# Nanobody substitutions against a Parafrankia DUF4326 domain-containing protein

The nanobody covers a mostly helical surface of a DUF4326 domain-containing protein from Parafrankia, where small hydrophobic side chains lie among long, charged ones. None of these binders has been made or assayed, and all structures and binding effects are predictions.

Target, possibly one domain of the protein: MTSPTRITVYPRRRKAAAGTLNVTRIGRYGNPFLVDEHGQDKAVRLHAAWLVGAGPDSYPNGKRKFHLSRSWVLANLAPVATAPYVGCTCDPDEPCHADTLIRLATREVA

Starting nanobody: QVQLQESGGGLVQPGGSLRLSCAASGTIYHMNMMGWYRQAPGKERELVASILDRNFLVYAESVEGRFTISRDNVKNTLYLQMNSLKPEDTAMYYCRDYRTNSWGQGTQVTVSS

Numbering is sequential along each chain and follows no antibody scheme. Each design is built on and compared with the baseline, the best design so far. Initially this is the starting nanobody, whose placement on the target is too uncertain to assign contacts.

## Tyrosine in place of Arg99

This substitution exchanges a positive charge in the binder's CDR3 for an aromatic ring. At first pass, it is predicted to hurt binding. Placement remains uncertain, leaving the decline unexplained.

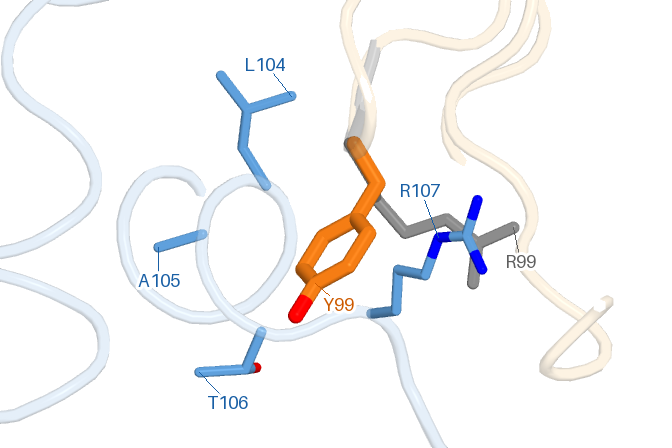
Tyrosine in place of Arg99 near target Leu104 to Arg107, with the old binder overlaid on the new pose (old side chain gray, new orange, target blue). Each close-up shows one of several predicted models, with close polar atoms joined by dashes; the text follows the consensus of the predictions, so the two can differ.

## Glutamine in place of Asp53, phenylalanine in place of Tyr98

The binder loses a negative charge in CDR2 and a hydroxyl in CDR3. The predicted direction of binding is downward. No reliable pose emerges, and the two effects cannot be separated.

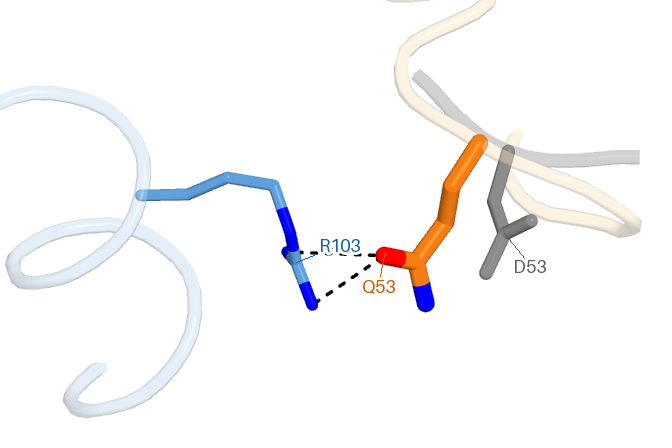
Glutamine in place of Asp53 near target Arg103, with the old binder overlaid on the new pose.

## Asparagine in place of Asp53

Asparagine keeps the shape of this CDR2 aspartate without its charge. Computed affinity stands below the baseline's. Charge may matter near the target's arginines, but the pose is too uncertain to say.

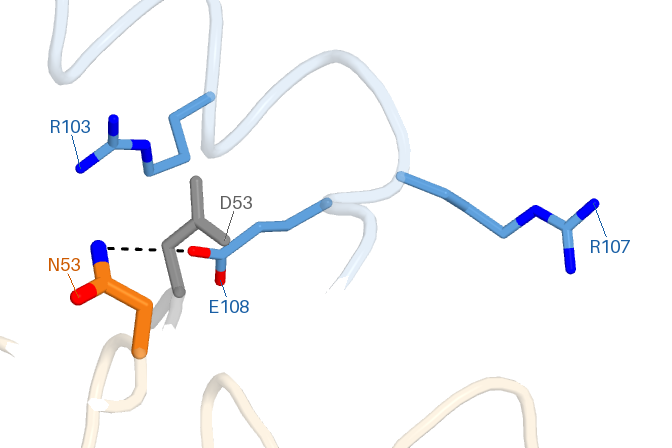
Asparagine in place of Asp53, with target Arg103, Arg107 and Glu108.

## Isoleucine in place of Leu57

This CDR2 substitution moves a side-chain branch closer to the backbone. In the model, the variant looks neither better nor worse than the baseline, which is retained. Ile57 makes no persistent target contact, consistent with the neutral result.

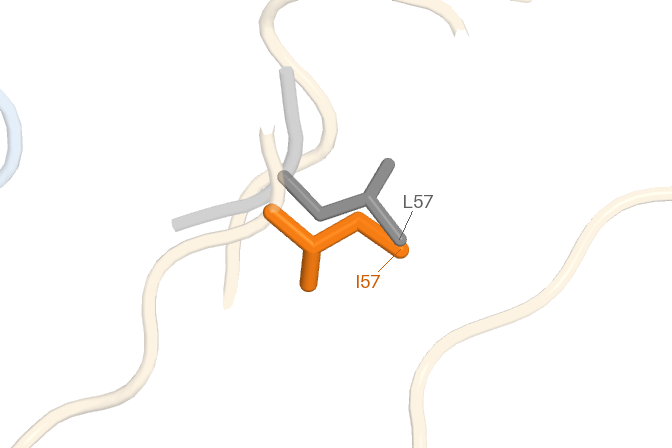
Isoleucine in place of Leu57, with no target residue close enough to draw.

## Tryptophan in place of Arg99

With a large indole replacing this CDR3 arginine, the nanobody is expected to be a looser partner. Its placement stays unresolved. Both aromatic replacements fare worse, suggesting that arginine's charge or flexibility is useful here.

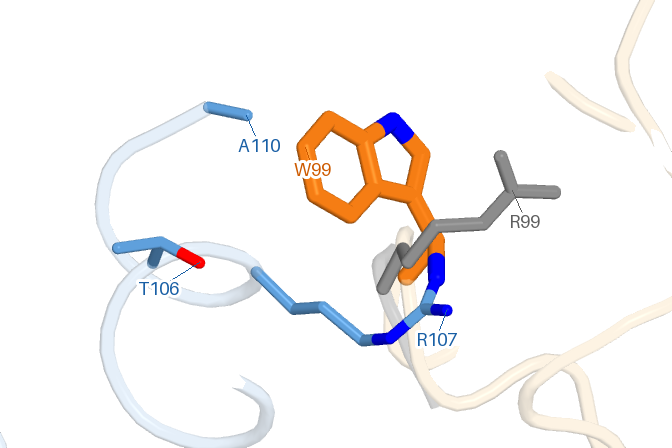
Tryptophan in place of Arg99 near target Thr106, Arg107 and Ala110, with the old binder overlaid on the new pose.

## Tryptophan in place of Val58

A compact CDR2 side chain becomes a very bulky one. The prediction suggests that this hurts binding. Crowding is plausible, although there is no dependable pose to confirm it.

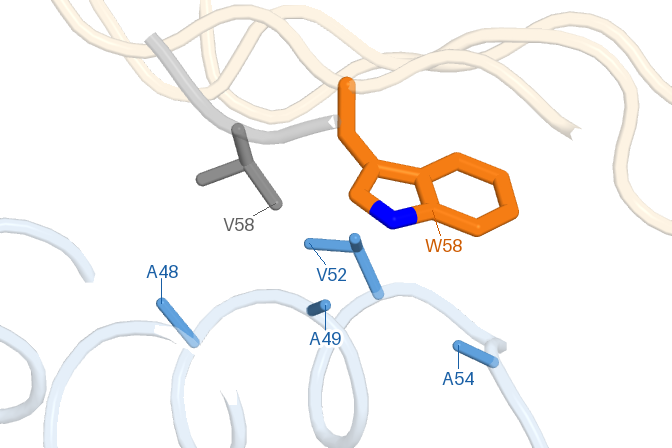
Tryptophan in place of Val58, with target Ala48, Ala49, Val52 and Ala54.

## Glutamate in place of Asp53, aspartate in place of Tyr98

The binder's CDR2 acid lengthens, and a CDR3 ring becomes another acid. Modelled binding moves downward. With the pose still unsettled, neither substitution can be singled out.

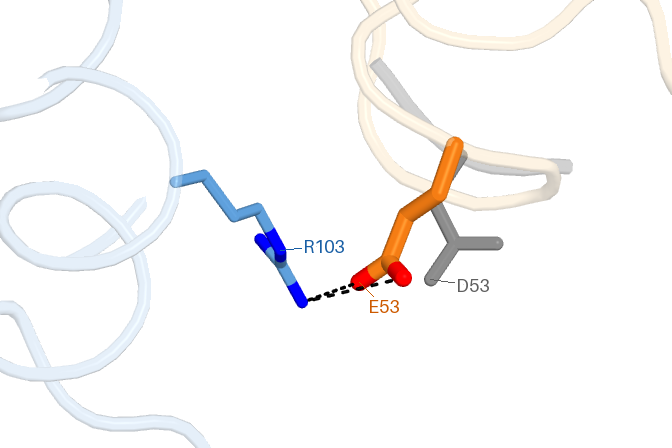
Glutamate in place of Asp53 near target Arg103, with the old binder overlaid on the new pose.

## Arginine in place of Tyr29

This substitution trades a CDR1 aromatic ring for a flexible, positive side chain. Predicted affinity stands above the baseline's, and this design becomes the baseline. Its pose is defined well enough to assign contacts, yet Arg29 makes no lasting one. Attraction toward target Glu108 is possible, but direct contacts do not explain the gain.

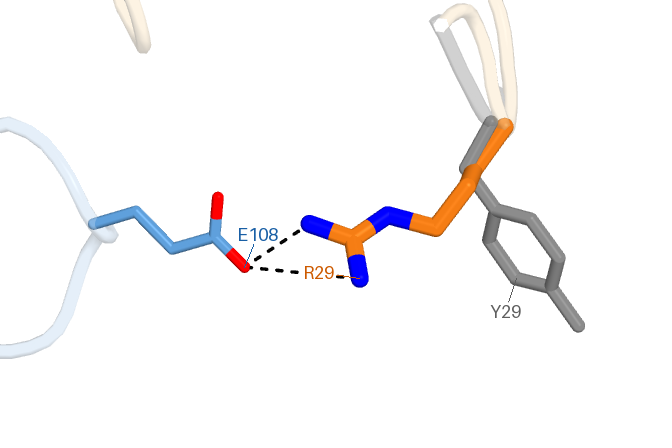
Arginine in place of Tyr29 near target Glu108, with the old binder overlaid on the new pose.

## Proline in place of Leu52

In the baseline, CDR2 Leu52 grazes target Ala48, Val52 and Arg103. The proline variant looks like a far worse binder in the model. It has no reliable pose, perhaps because proline restricts the backbone and lacks leucine's reach.

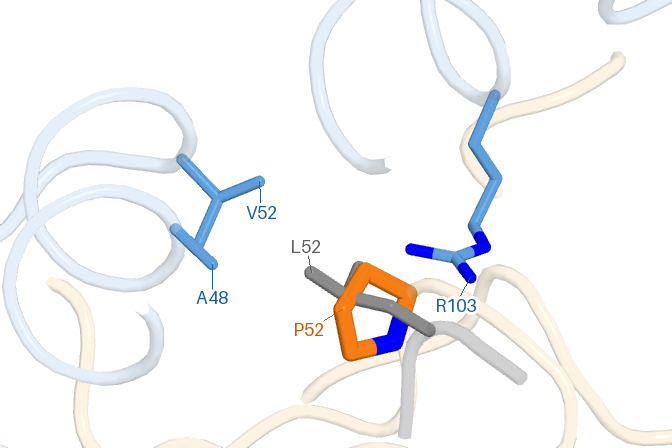
Proline in place of Leu52, overlaid on the earlier pose with target Ala48, Val52 and Arg103.

## Serine in place of Leu52, arginine in place of Leu57

Binder Leu52 makes those same light contacts, while Leu57 forms a backbone hydrogen bond with target Arg45. With both replaced, the nanobody is predicted to be a much looser partner. Its placement becomes uncertain. Lost hydrophobic contact or repulsion from Arg45 could each contribute.

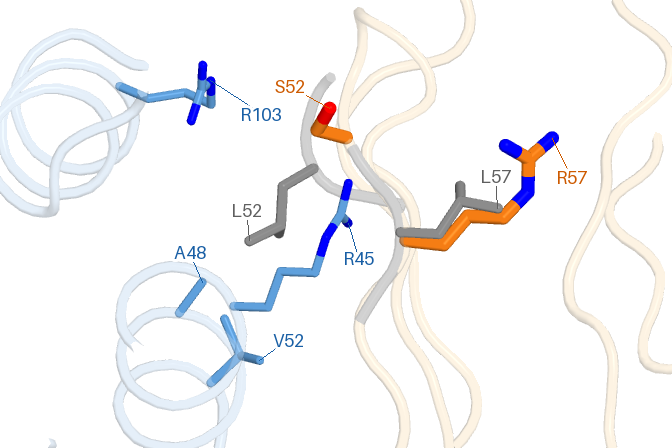
Serine and arginine in place of Leu52 and Leu57, overlaid on the earlier pose with target Arg45, Ala48, Val52 and Arg103.

## Isoleucine in place of Leu52

This substitution preserves the size and hydrophobicity of the leucine brushing target Ala48, Val52 and Arg103. It appears, by computation, to hurt binding badly. The defined pose is lost even with this isomer, suggesting that leucine's particular shape matters.

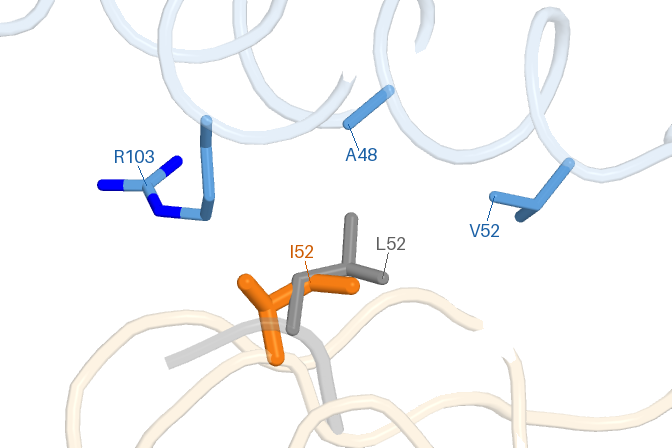
Isoleucine in place of Leu52, overlaid on the earlier pose with target Ala48, Val52 and Arg103.

## Threonine in place of Tyr98

CDR3 Tyr98 rests against target Val52. With threonine, predicted binding goes down. The shorter side chain only skims Val52, and the nanobody shifts. Binder Phe56 gains packing against target Arg103, and binder Glu61 forms a salt bridge with target Lys42. However, binder Met33 loses its packing with Arg103, as do Phe56 and Val58 with target Arg45. The ring probably helps seat the binder.

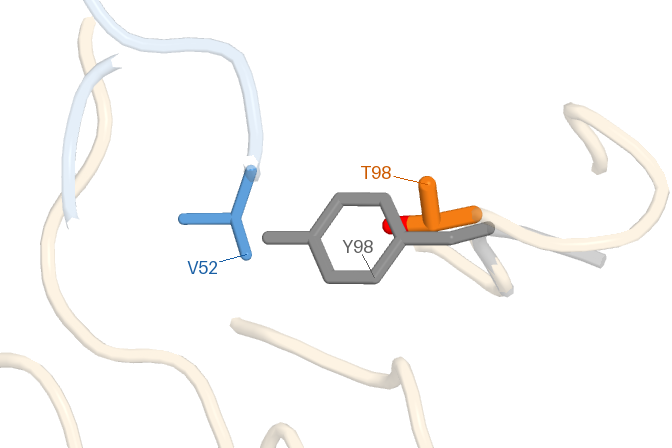
Threonine in place of Tyr98 near target Val52, with the old binder overlaid on the new pose.

## Glycine in place of Met33, isoleucine in place of Val58

CDR1 Met33 lies against target Arg103 and Arg107, and CDR2 Val58 against target Arg45 and Ala49. Computed affinity after these substitutions falls far below the baseline's. No trustworthy pose remains. Glycine removes a packing side chain and isoleucine may crowd the helix, but their shares are unknown.

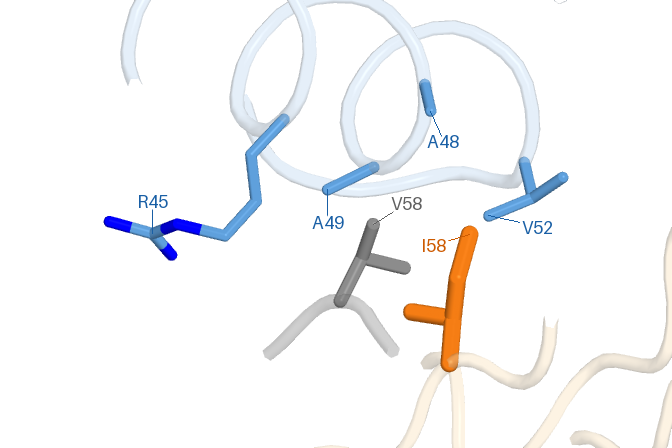
Isoleucine in place of Val58, with target Arg45, Ala48, Ala49 and Val52.

## Phenylalanine in place of Met33, alanine in place of Leu57

Binder Met33 contacts target Arg103 and Arg107, and Leu57 hydrogen-bonds through its backbone to target Arg45. The modelled variant looks like a better binder, and both substitutions join the baseline. Phe33 packs against target Leu104 and Arg107, Ala57 only brushes Arg45, and binder Leu52 settles against target Val52. A flat ring may suit the leucine and the arginine's hydrocarbon stem, although neither substitution is assessed alone.

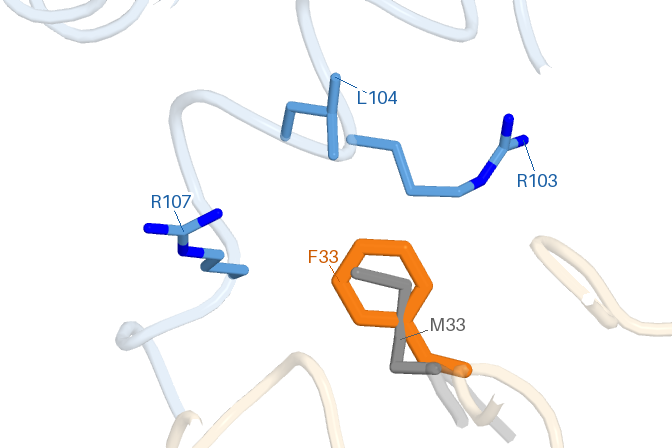
Phenylalanine in place of Met33, with target Arg103, Leu104 and Arg107.

## Asparagine in place of His30

CDR1 His30 has no consistent target contact. With asparagine, the nanobody is expected to be an essentially unchanged partner, so the baseline keeps histidine. Asn30 also stays unengaged, which may explain the tolerance. Binder Phe56 gains contact with target Arg103 without evident benefit.

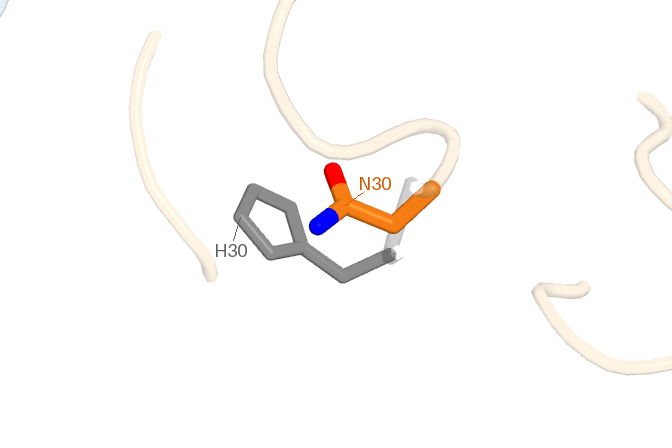
Asparagine in place of His30, with no target residue close enough to draw.

## Histidine in place of Leu52

Binder Leu52 now packs against target Ala48 and Val52 and makes a backbone hydrogen bond to target Arg103. Histidine is predicted to hurt binding severely. As with every other replacement here, the pose becomes unreliable. A rigid, polar ring presumably cannot reproduce leucine's hydrophobic fit.

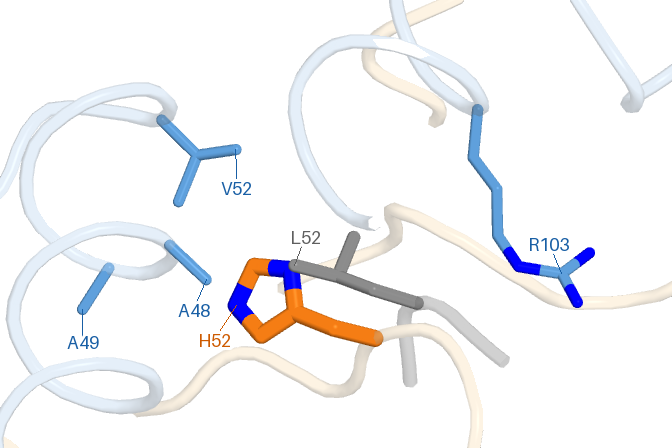
Histidine in place of Leu52, with target Ala48, Ala49, Val52 and Arg103.

## Glycine in place of Asp53

Binder Asp53 lies against target Arg103 and forms a salt bridge with it. With glycine, the predicted direction of binding is upward, and the substitution enters the baseline.

The new glycine has only slight contact with Arg103, and binder Leu47 loses its packing against the target's own Gly53. Meanwhile, binder Arg29 gains a hydrogen bond to the backbone of target Glu108, and binder His30 and Phe33 both meet target Ala110. Glycine's small size or backbone freedom may let CDR1 settle closer. Asparagine, glutamine and glutamate offer neither, although they were assessed on the starting nanobody, the latter two alongside other substitutions.

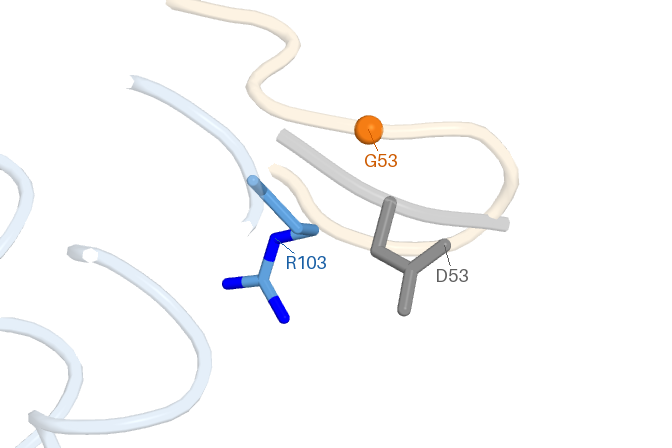
Glycine in place of Asp53, with target Arg103.

## The resulting nanobody and what the target favors

The best design carries Arg29, Phe33, Gly53 and Ala57. It is predicted to bind far better than the starting nanobody, with a confidently modelled interface.

Final nanobody: QVQLQESGGGLVQPGGSLRLSCAASGTIRHMNFMGWYRQAPGKERELVASILGRNFAVYAESVEGRFTISRDNVKNTLYLQMNSLKPEDTAMYYCRDYRTNSWGQGTQVTVSS

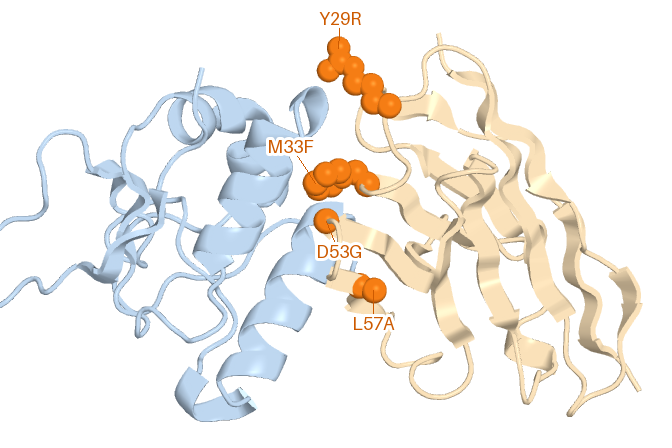
The final complex, with the target pale blue, the binder pale orange and the substituted side chains as orange spheres.

The predictions favor hydrophobic packing around target Ala48, Ala49 and Val52. Binder Leu52 covers Ala48 and Val52, and the ring of Tyr98 meets Val52. Framework Leu47 contacts Ala49 and Val52, and compact Val58 lies against Ala49 and Arg45.

The target's arginines appear to suit aromatic partners. Binder Phe56 spans target Val44, Arg45, Ala48 and Arg103, while Phe33 covers Arg103, Arg107 and Ala110, the last shared with His30. Glycine is preferred at binder position 53, even at the cost of a salt bridge.

Polar contacts complete the modelled interface. Binder Arg29 and Tyr37 hydrogen-bond to the backbones of target Glu108 and Val52, respectively, and binder Glu61 pairs with target Lys42. Binder residues 52, 57 and 98 make backbone hydrogen bonds to target Arg103, Arg45 and Arg107, in that order.

Binder positions 30 and 57 tolerate some variation. The predictions argue most strongly against replacing Leu52, even with isoleucine, and against combining glycine at 33 with isoleucine at 58. They also disfavor shrinking Tyr98 and, on the starting nanobody, tryptophan at 58 or aromatic replacements for Arg99.